# A nanobody on the helical face of a HEPN domain

An exposed phenylalanine with acidic residues for neighbours is the most distinctive feature of this site. It lies on a helical face of a HEPN domain-containing protein from Actinomycetes, and the binder is a nanobody, a single antibody domain that reaches its target mainly through three loops, CDR1 to CDR3. Every structure and every outcome described here was computed; no measured affinity stands behind any of them.

Target: MPVDDLIRRVAVDRLELSATHLSAADHLLRESRFRMCVGRFYYAMYHVARAAAFVAFRGDDYERHAVLPQNLPSDLRDVDALSQDLQFARLLRNDADYDPYPASDQVWEADARGLSATASSFCAVVEQFVRSELESGI

Starting nanobody: QVQLVESGGGLVQAGGSLRLSCVVSGSISDTDVMGWYRQAPGKQRELVAAIRPGGRTLYVDSVKGRFTISKDNAKKTVYLQMNSLKPEDTADYFCNLGEFYSPIGSVWGQGTQVTVSS

Predicted complex (target, then binder):
Amino acid sequence: MPVDDLIRRVAVDRLELSATHLSAADHLLRESRFRMCVGRFYYAMYHVARAAAFVAFRGDDYERHAVLPQNLPSDLRDVDALSQDLQFARLLRNDADYDPYPASDQVWEADARGLSATASSFCAVVEQFVRSELESGI
Amino acid sequence: QVQLVESGGGLVQAGGSLRLSCVVSGSISDTDVMGWYRQAPGKQRELVAAIRPGGRTLYVDSVKGRFTISKDNAKKTVYLQMNSLKPEDTADYFCNLGEFYSPIGSVWGQGTQVTVSS
Repeated sequence: MPVDDLIRRVAVDRLELSATHLSAADHLLRESRFRMCVGRFYYAMYHVARAAAFVAFRGDDYERHAVLPQNLPSDLRDVDALSQDLQFARLLRNDADYDPYPASDQVWEADARGLSATASSFCAVVEQFVRSELESGI
Repeated sequence: QVQLVESGGGLVQAGGSLRLSCVVSGSISDTDVMGWYRQAPGKQRELVAAIRPGGRTLYVDSVKGRFTISKDNAKKTVYLQMNSLKPEDTADYFCNLGEFYSPIGSVWGQGTQVTVSS
């Protein structure tokens, strides 16, 4: 398989995975499962960001969660804003996954609703970048 | 219009402490997110700590246990207490006032330099 075809297939697969996480997050939010949807929103952002890194750097996708936000493609519009959004979402997901307190799901409502807006905007902007790069032949 | 002014940076030896302050020229809302970010030469700005609605805090792993973010609503001030400083903490530190999940809200401070010598 030519390298460009592999890059396209991997990038498209990551866009689809991002969309799956985003859909799952939206569903959990409608069910008021606030803490659980935080992780899904983050992973939606994470996978679309990996797709962007992958196409821009021709196969280097910065899979480490802590490194990816600092290595977003510089051609992304407002890349500093996107980097900071992803960093914040990562820390929030870490908190939701590992902090035993607060245990009450209700305290996560503000986090979940805010992250819903951020993740939707982030994914739309970054997916557009990925698809544009794939169409231009990188 | 809100303005942020950072202070408290400086030169300190490894193992030392500094307390950064960020004075807000306006009101701090219960829905605001206040954060400290840092930028080392040649690197992108990274989140260090945030304080969110309900007073809940977040920290990047490299500073957990060493740094503490807090706020004083009466003084309209956000603090970053930095203990056990390491050379890798050397950076410009910036305060940000944003809404939840919009940490690049319209308001940033000018920054304050922290230099940690070995």

Residues are numbered sequentially along each chain, not by an antibody scheme. The phenylalanine is Phe88 of the target, and Asp85, Asp95 and Asp111 are the acids that matter most. In the starting model, the binder's Val33, Ala50, Arg52, Leu58 and Pro103 all packed against Phe88. Arg52 also formed salt bridges with Asp95 and Asp111, while Arg56 paired with Asp111 and hydrogen-bonded to the backbone of Val107. The framework residue Leu47 added packing and a backbone hydrogen bond to Gln87. Each variant below is compared with the running best at that point.

## Phe100Pro + Ser102Thr + Pro103Leu

These three CDR3 replacements together scored above the starting design, and all three were carried forward. Phe100 had packed on the target's Ala110; Pro100 instead made a backbone hydrogen bond to Thr118. Ser102 had no steady contact, whereas Thr102 hydrogen-bonded to Asp85 and packed on Thr118. Pro103 had rested on Asp85 and Phe88; Leu103 moved to Ala81 and Gln84 and added a backbone hydrogen bond to Asp85. The new polar and greasy contacts in CDR3 probably outweighed the lost phenylalanine, though the three effects cannot be separated.

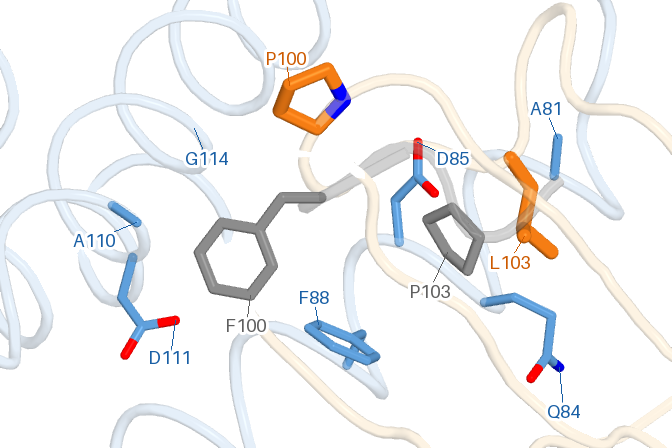
Close-up of Pro103Leu and Phe100Pro near target residues Ala81, Gln84, Asp85, Phe88, Ala110, Asp111 and Gly114, with the old side chains gray, the new ones orange and the target blue. Each close-up shows one of several predicted models, with close polar atoms joined by dashes; only those that persist from model to model count as bonds in the text.

## Leu58Gln + Tyr59Asp + Tyr101Gly

This variant, with two replacements in CDR2 and one in CDR3, ranked far worse, and the running best stood. Leu58 had packed on the target's Phe88 and Leu91, and Tyr59 had only brushed Leu91. Tyr101 had done much more: it packed on Phe88, Leu92, Ala110, Asp111 and Gly114, and hydrogen-bonded to Asp111 and, through its backbone, to Thr118. The model could not place the variant reliably, so its new contacts are unknown. Glycine has no side chain with which to replace the tyrosine's, a likely part of the large predicted loss.

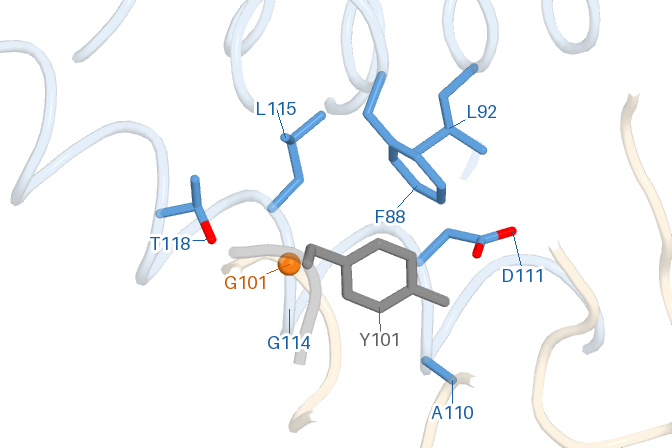
Close-up of Tyr101Gly laid onto the earlier design's pose, near target residues Phe88, Leu92, Ala110, Asp111, Gly114, Leu115 and Thr118.

## Pro53Ile + Arg56Gly + Pro100Asp + Ile104Val

Here two CDR2 and two CDR3 positions changed, and the result was predicted to be strongly deleterious. The edits were dropped. Arg56 had the most to lose: a salt bridge with the target's Asp111, packing on Trp108 and a hydrogen bond to the backbone of Val107. Pro53 had packed on Ala110, Pro100 had its backbone bond to Thr118, and Ile104 had touched Ala81, Leu82 and Asp85 only lightly. No trustworthy pose emerged. Removing a positive charge and adding a negative one beside an acidic surface may explain much of the drop.

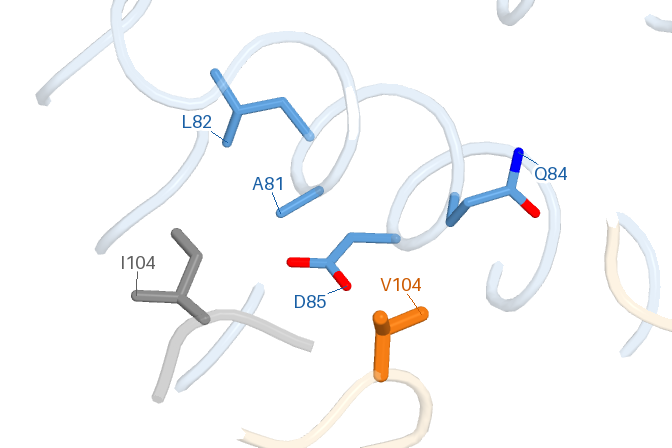
Close-up of Ile104Val laid onto the earlier design's pose, near target residues Ala81, Leu82, Gln84 and Asp85.

## Gly54Asp + Pro100Tyr

By the model, this pair was less likely to bind than the running best, which was kept. Asp54, in CDR2, made no steady contact, just like the glycine before it. In CDR3, Tyr100 kept the backbone hydrogen bond to the target's Thr118 and gained packing on Gly114. Elsewhere, Arg52 stopped packing on Phe88 and Leu92, and Pro53 came away from Ala110. One reading is that the tyrosine's single new contact did not repay those losses.

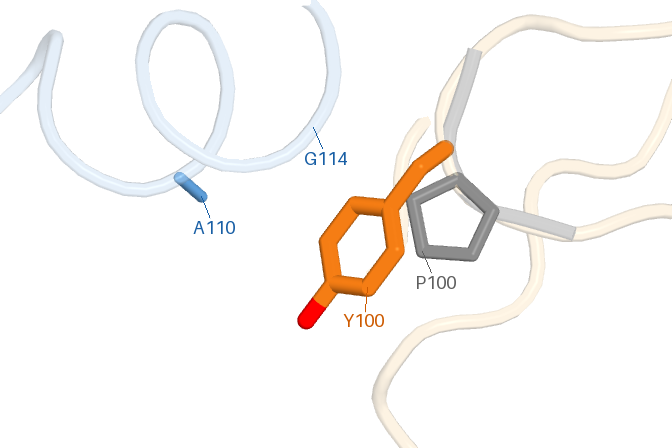
Close-up of Pro100Tyr near target residues Ala110 and Gly114.

## Thr57Ala + Pro100Val + Thr102Arg

One CDR2 and two CDR3 replacements gave a variant that scored below the running best, so none was retained. Thr57 had only grazed the target's Asp95, and Ala57 lost even that. Val100 kept no more than slight contact with Gly114 and Thr118, without proline's backbone hydrogen bond. Arg102 carries a charge opposite to that of Asp85, yet it touched Asp85, Ala117 and Thr118 only lightly, where Thr102 had made a hydrogen bond and firm packing. The likeliest reading is that charge alone did not make up for the settled contacts lost in CDR3.

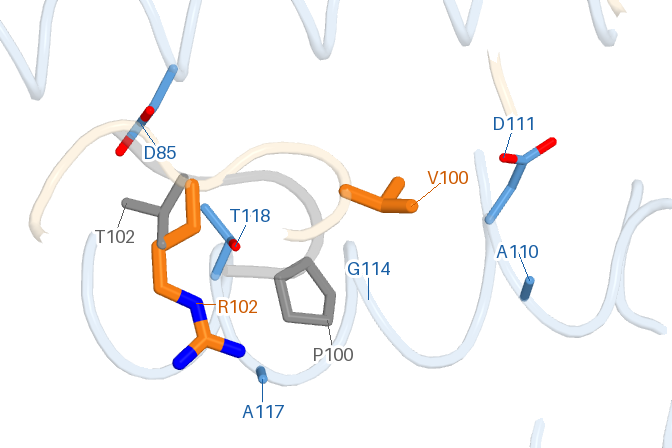
Close-up of Thr102Arg and Pro100Val near target residues Asp85, Ala110, Asp111, Gly114, Ala117 and Thr118.

## Arg52Leu + Tyr59Asn + Tyr101Phe

A large predicted loss followed these replacements, two in CDR2 and one in CDR3, and the running best was unchanged. Arg52 had packed on the target's Phe88 and Leu92 and formed a salt bridge with Asp111; Tyr59 had barely met Leu91. Phenylalanine keeps the ring of Tyr101 but not the hydroxyl, and so cannot make the side-chain hydrogen bond to Asp111. With no dependable pose, the contacts of the variant cannot be read. Leucine's lack of charge and phenylalanine's lack of a hydroxyl both weaken the pairing with Asp111, which is a plausible cause.

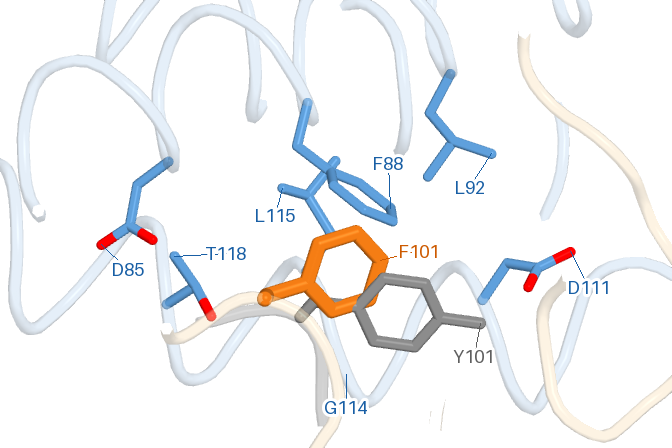
Close-up of Tyr101Phe near target residues Asp85, Phe88, Leu92, Asp111, Gly114, Leu115 and Thr118.

## Pro53Leu + Arg56Leu + Thr102Asp

The model ranked this variant far below the running best, and its edits went no further. Pro53 and Arg56, both in CDR2, had engaged the target's Ala110 and the Val107, Trp108 and Asp111 group respectively. Thr102, in CDR3, had hydrogen-bonded to Asp85 and packed on Thr118. Once again the predicted placement was too uncertain to interpret. Leucine cannot replace arginine's charge opposite Asp111, and an aspartate at 102 would probably be repelled by Asp85, so a poorer charge match is a reasonable inference.

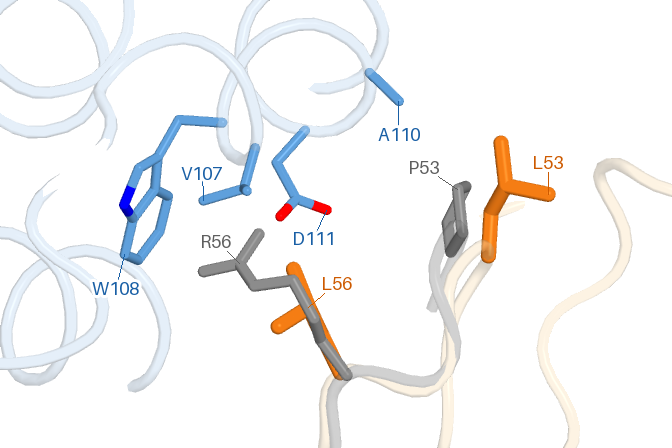
Close-up of Arg56Leu and Pro53Leu near target residues Val107, Trp108, Ala110 and Asp111.

## Arg56Val + Leu58Phe + Tyr101Trp + Ile104Ser

These four replacements, split between CDR2 and CDR3, were predicted to be severely deleterious, and the running best stayed in place. Arg56 had been tied to the target's Asp111 and Val107, Leu58 to Phe88 and Leu91, and Tyr101 to a broad patch from Phe88 to Thr118, while Ile104 contributed little. The variant had no pose worth reading. Tryptophan is aromatic but larger than tyrosine, and valine is uncharged. The lost arginine charge is the simplest explanation, although the design does not isolate it.

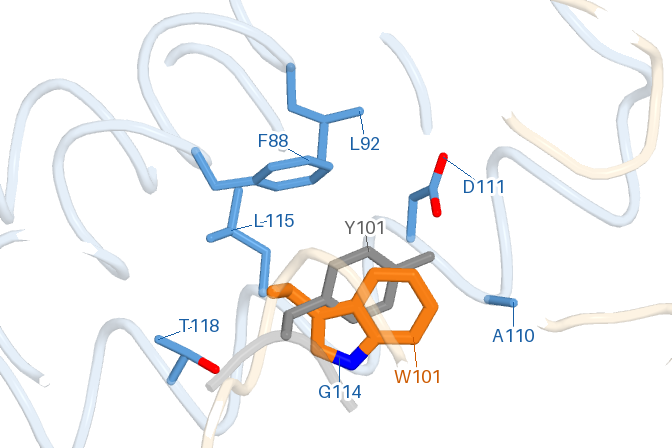
Close-up of Tyr101Trp near target residues Phe88, Leu92, Ala110, Asp111, Gly114, Leu115 and Thr118.

## Arg52Gly + Tyr59Ile + Leu103Glu

With two CDR2 replacements and one in CDR3, this variant ranked much worse, leaving the running best as it was. The nanobody settled in a different pose. Gly52 merely skimmed the target's Phe88 and Asp111, where Arg52 had packed and formed a salt bridge. Ile59 had no steady contact. Leu103 had packed on Ala81 and Gln84 and hydrogen-bonded through its backbone to Asp85; Glu103 was left with a slight touch on Arg77. Taking away a positive charge and adding a negative one probably suited this acidic site badly.

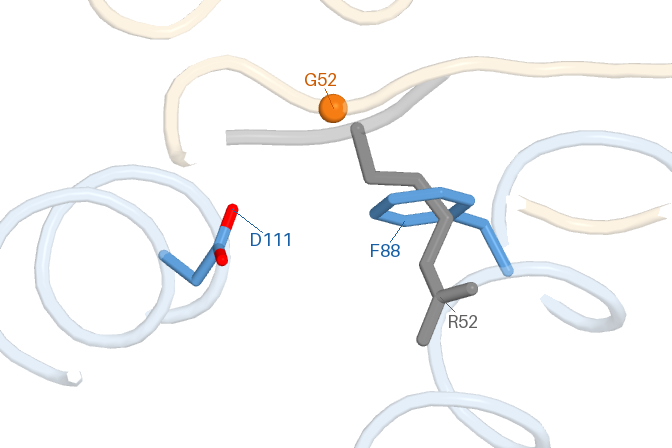
Close-up of Arg52Gly, with the old binder laid onto the new pose, near target residues Phe88 and Asp111.

## Pro53Ile + Thr102Ser + Leu103Tyr + Ile104Phe

This combination, one replacement in CDR2 and three in CDR3, scored below the running best and was set aside. Several contacts survived: Ile53 still packed on the target's Ala110, and Tyr103 kept Ala81, Gln84 and the backbone hydrogen bond to Asp85. Phe104 even gained packing on Asp78 and Ala81. Ser102, however, only lightly touched Asp85 and Thr118, and Arg56 no longer packed on Trp108. Those two losses may have outweighed the extra aromatic contact.

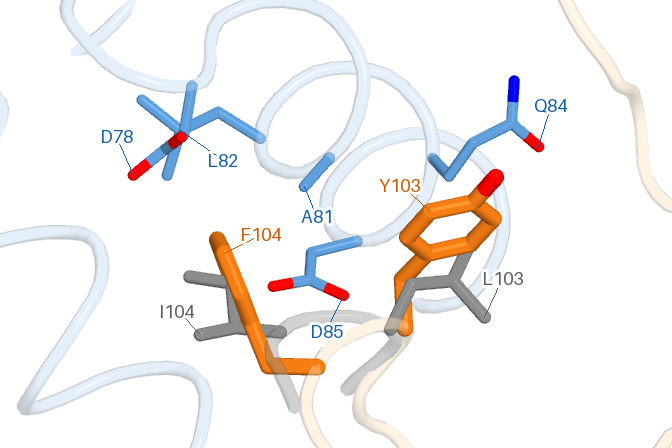
Close-up of Leu103Tyr and Ile104Phe near target residues Asp78, Ala81, Leu82, Gln84 and Asp85.

## Arg56Ala + Tyr59Asp + Tyr101Gly

Two CDR2 replacements and one in CDR3 produced a variant far less likely to bind, by the model, and none was adopted. Arg56 had supplied the salt bridge to the target's Asp111, and Tyr101 had packed widely and hydrogen-bonded to the same aspartate. Tyr59 had offered just a faint contact with Leu91. The prediction did not settle on a usable pose. Alanine and glycine are both too small and too plain to restore the lost charge and aromatic ring, the probable source of the loss.

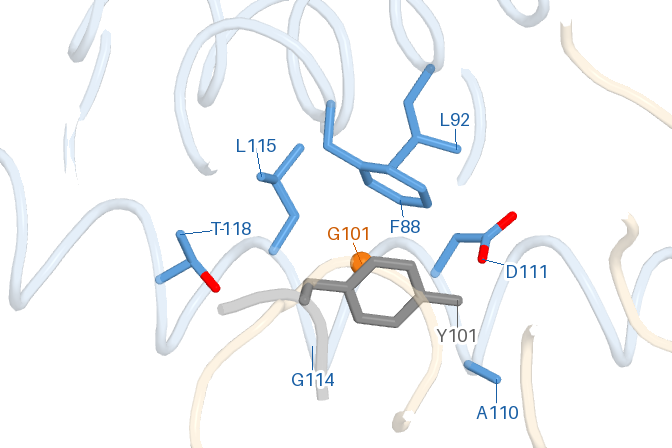
Close-up of Tyr101Gly near target residues Phe88, Leu92, Ala110, Asp111, Gly114, Leu115 and Thr118.

## Tyr59His + Thr102Ile + Leu103Phe

The model placed this variant, with one CDR2 and two CDR3 replacements, far below the running best, which remained the reference. His59 touched the target's Leu91 as lightly as Tyr59 had. Ile102 kept the packing on Thr118 but lost the hydrogen bond to Asp85, as expected for a side chain with no polar group. Phe103 held Gln84 and the backbone bond to Asp85, gained packing on Asp85 and Phe88, and gave up Ala81. Pro53 also left Ala110. These changes fit a loss, but do not account for its size.

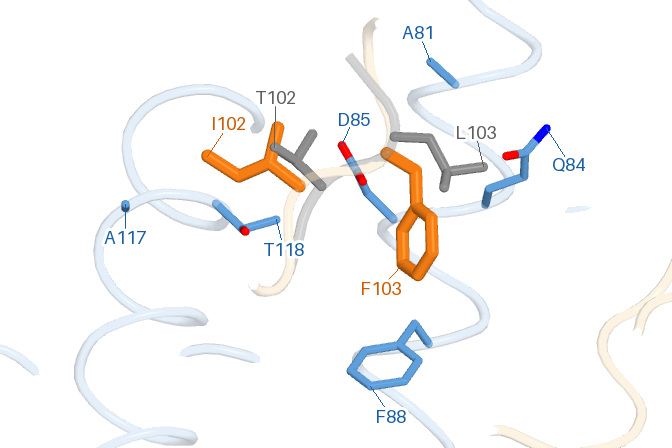
Close-up of Leu103Phe and Thr102Ile near target residues Ala81, Gln84, Asp85, Phe88, Ala117 and Thr118.

## Gly55Asp + Leu58Ala + Glu99Val + Pro100Gly

Together, these two CDR2 and two CDR3 replacements ranked better than the running best, and all four were carried forward. Position 55 had no steady target contact before or after, nor did position 99. Ala58 kept the packing on the target's Leu91 but not on Phe88, and Gly100 gave up the backbone hydrogen bond to Thr118. The framework shifted a little: Gln44 now packed on Gln70, and Leu47 packed on Leu91 and exchanged its backbone bond to Gln84 for one to Gln87. Thr102 lost its bond to Asp85. The contacts do not clearly explain the predicted gain, and no single edit can be credited.

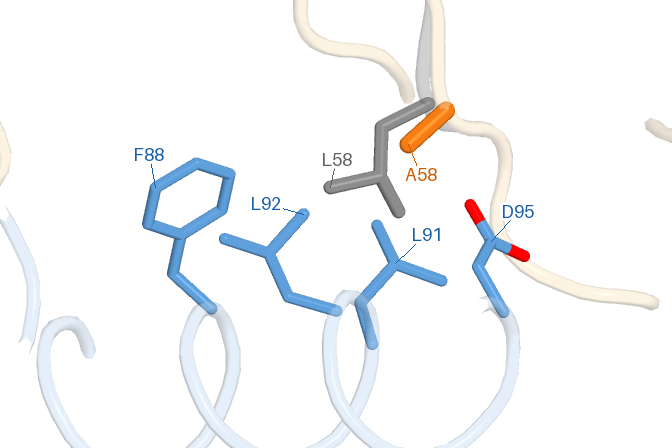
Close-up of Leu58Ala near target residues Phe88, Leu91, Leu92 and Asp95.

## Pro53Leu + Tyr101Gln

This pair, one replacement in CDR2 and one in CDR3, was predicted to be deleterious, so the running best held. Leu53 barely reached the target's Ala110. Gln101 kept only a slight touch on Gly114, in place of Tyr101's packing on five residues and its hydrogen bonds to Asp111 and Thr118. Leu103 also lost Ala81 and its backbone bond to Asp85. Arg52 did gain a salt bridge with Asp95. Glutamine is polar but has no aromatic ring, which probably explains much of the lost packing.

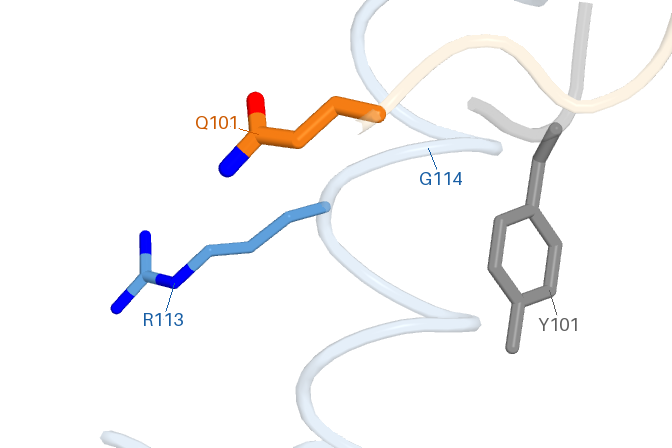
Close-up of Tyr101Gln, with the old binder laid onto the new pose, near target residues Arg113 and Gly114.

## Thr31Glu + Met34Phe

Both replacements lie in CDR1, and the pair brought a predicted gain over the running best; both were kept. Neither position had a steady target contact before or after. The changes appeared elsewhere: Arg52 added a salt bridge with the target's Asp95 but lost its packing on Asp111, and Thr102 exchanged a hydrogen bond to Thr118 for one to Asp85. Any benefit must therefore be indirect, perhaps through the better-paired Arg52, and the contacts do not show how.

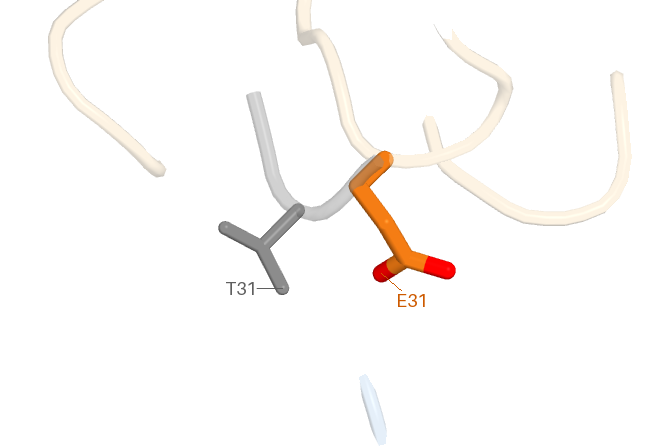
Close-up of Thr31Glu, with no target residue close enough to be drawn.

## Pro53Leu + Gly54Asp + Thr102Ser

Two neighbouring CDR2 replacements and one in CDR3 made a variant that ranked below the running best, and they were discarded. Leu53 had no steady contact, whereas Pro53 had packed on the target's Ala110. Asp54 touched nothing firmly, as Gly54 had before it. Ser102 kept the hydrogen bond to Asp85, consistent with its hydroxyl. Arg56 stopped packing on Trp108. The weakened contact in CDR2 is the likelier cause, since the bond at 102 survived.

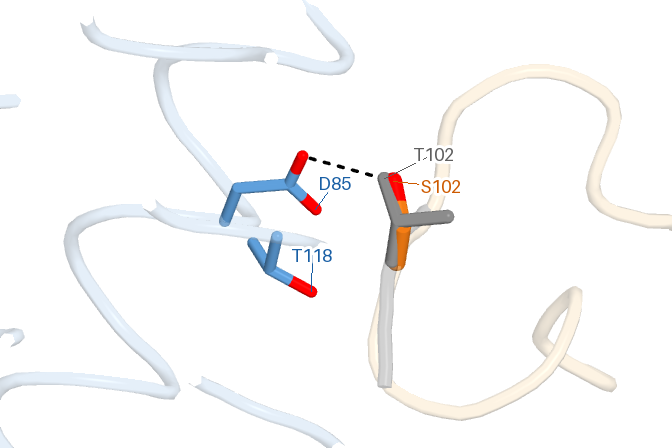
Close-up of Thr102Ser near target residues Asp85 and Thr118.

## Val33Ile + Ala58Ser + Tyr101Arg

With one replacement in each CDR, this variant scored below the running best, and none was taken up. Ile33 still packed on the target's Phe88. Ser58 kept Leu91 and added a hydrogen bond to Asp95. Arg101 retained only a backbone hydrogen bond, now to Asp85, and all of the tyrosine's packing was gone. Leu103 also left Gln84, and Ile104 left Ala81. Arginine's positive charge apparently could not stand in for an aromatic ring here, even with acids nearby.

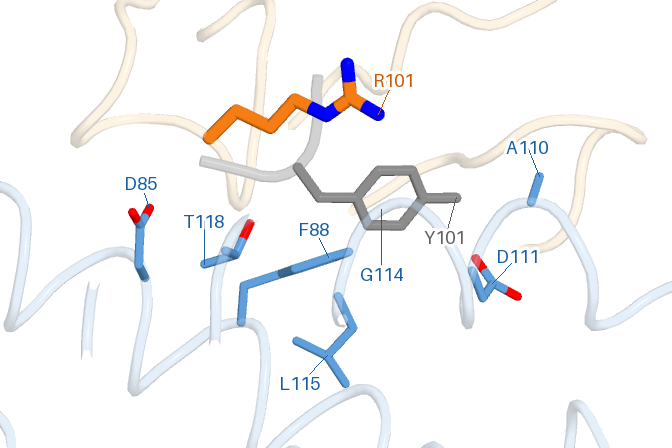
Close-up of Tyr101Arg near target residues Asp85, Phe88, Ala110, Asp111, Gly114, Leu115 and Thr118.

## The best design

The overall best was the variant that added Thr31Glu + Met34Phe to the seven positions already changed. It ranked far above the starting design, and its predicted interface was confident.

Final nanobody: QVQLVESGGGLVQAGGSLRLSCVVSGSISDEDVFGWYRQAPGKQRELVAAIRPGDRTAYVDSVKGRFTISKDNAKKTVYLQMNSLKPEDTADYFCNLGVGYTLIGSVWGQGTQVTVSS

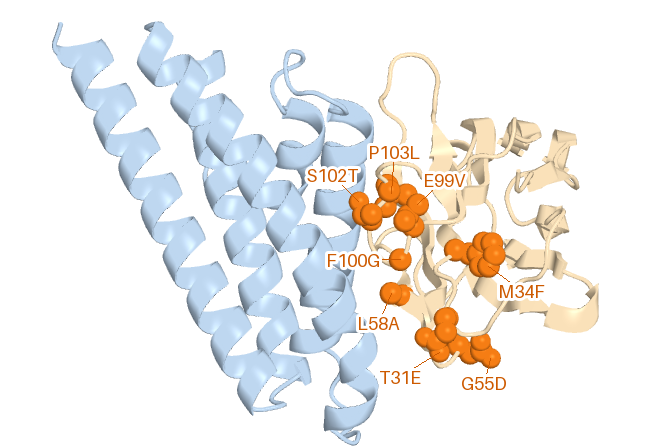
The whole final complex, with the target pale blue, the binder pale orange and the side chains that differ from the start shown as orange spheres.

## What this target wants from a binder

The predictions favor an aromatic residue with a hydroxyl at binder position 101. Tyr101 packs from the target's Phe88 to Gly114 and hydrogen-bonds to Asp111, and glycine, phenylalanine, tryptophan, glutamine and arginine all ranked worse there, though always alongside other edits. They also favor positive charge at 52 and 56, facing Asp95 and Asp111. Every uncharged replacement there fell far behind, again never alone.

Around Phe88, small or medium greasy side chains serve well: Val33, Leu47 and Ala50. Position 58 tolerates a small residue, since alanine was part of a gain. Pro53 is best left against Ala110, as leucine and isoleucine appeared only in losing variants. At 102, threonine, whose hydroxyl can reach Asp85, looks safest; serine can make the same bond but came with losses. Leucine suits 103, where glutamate, tyrosine and phenylalanine did not help in their combinations.

What to avoid is mostly loss of charge or of the aromatic ring at these anchors, and new acids where the binder meets the target's own. That caution is not universal: Gly55Asp and Thr31Glu, both away from direct contact, were part of predicted gains. Position 100 needs no large side chain, as proline and then glycine featured in the improvements. Because the replacements were tested in groups, each of these preferences is best treated as a hypothesis to test singly.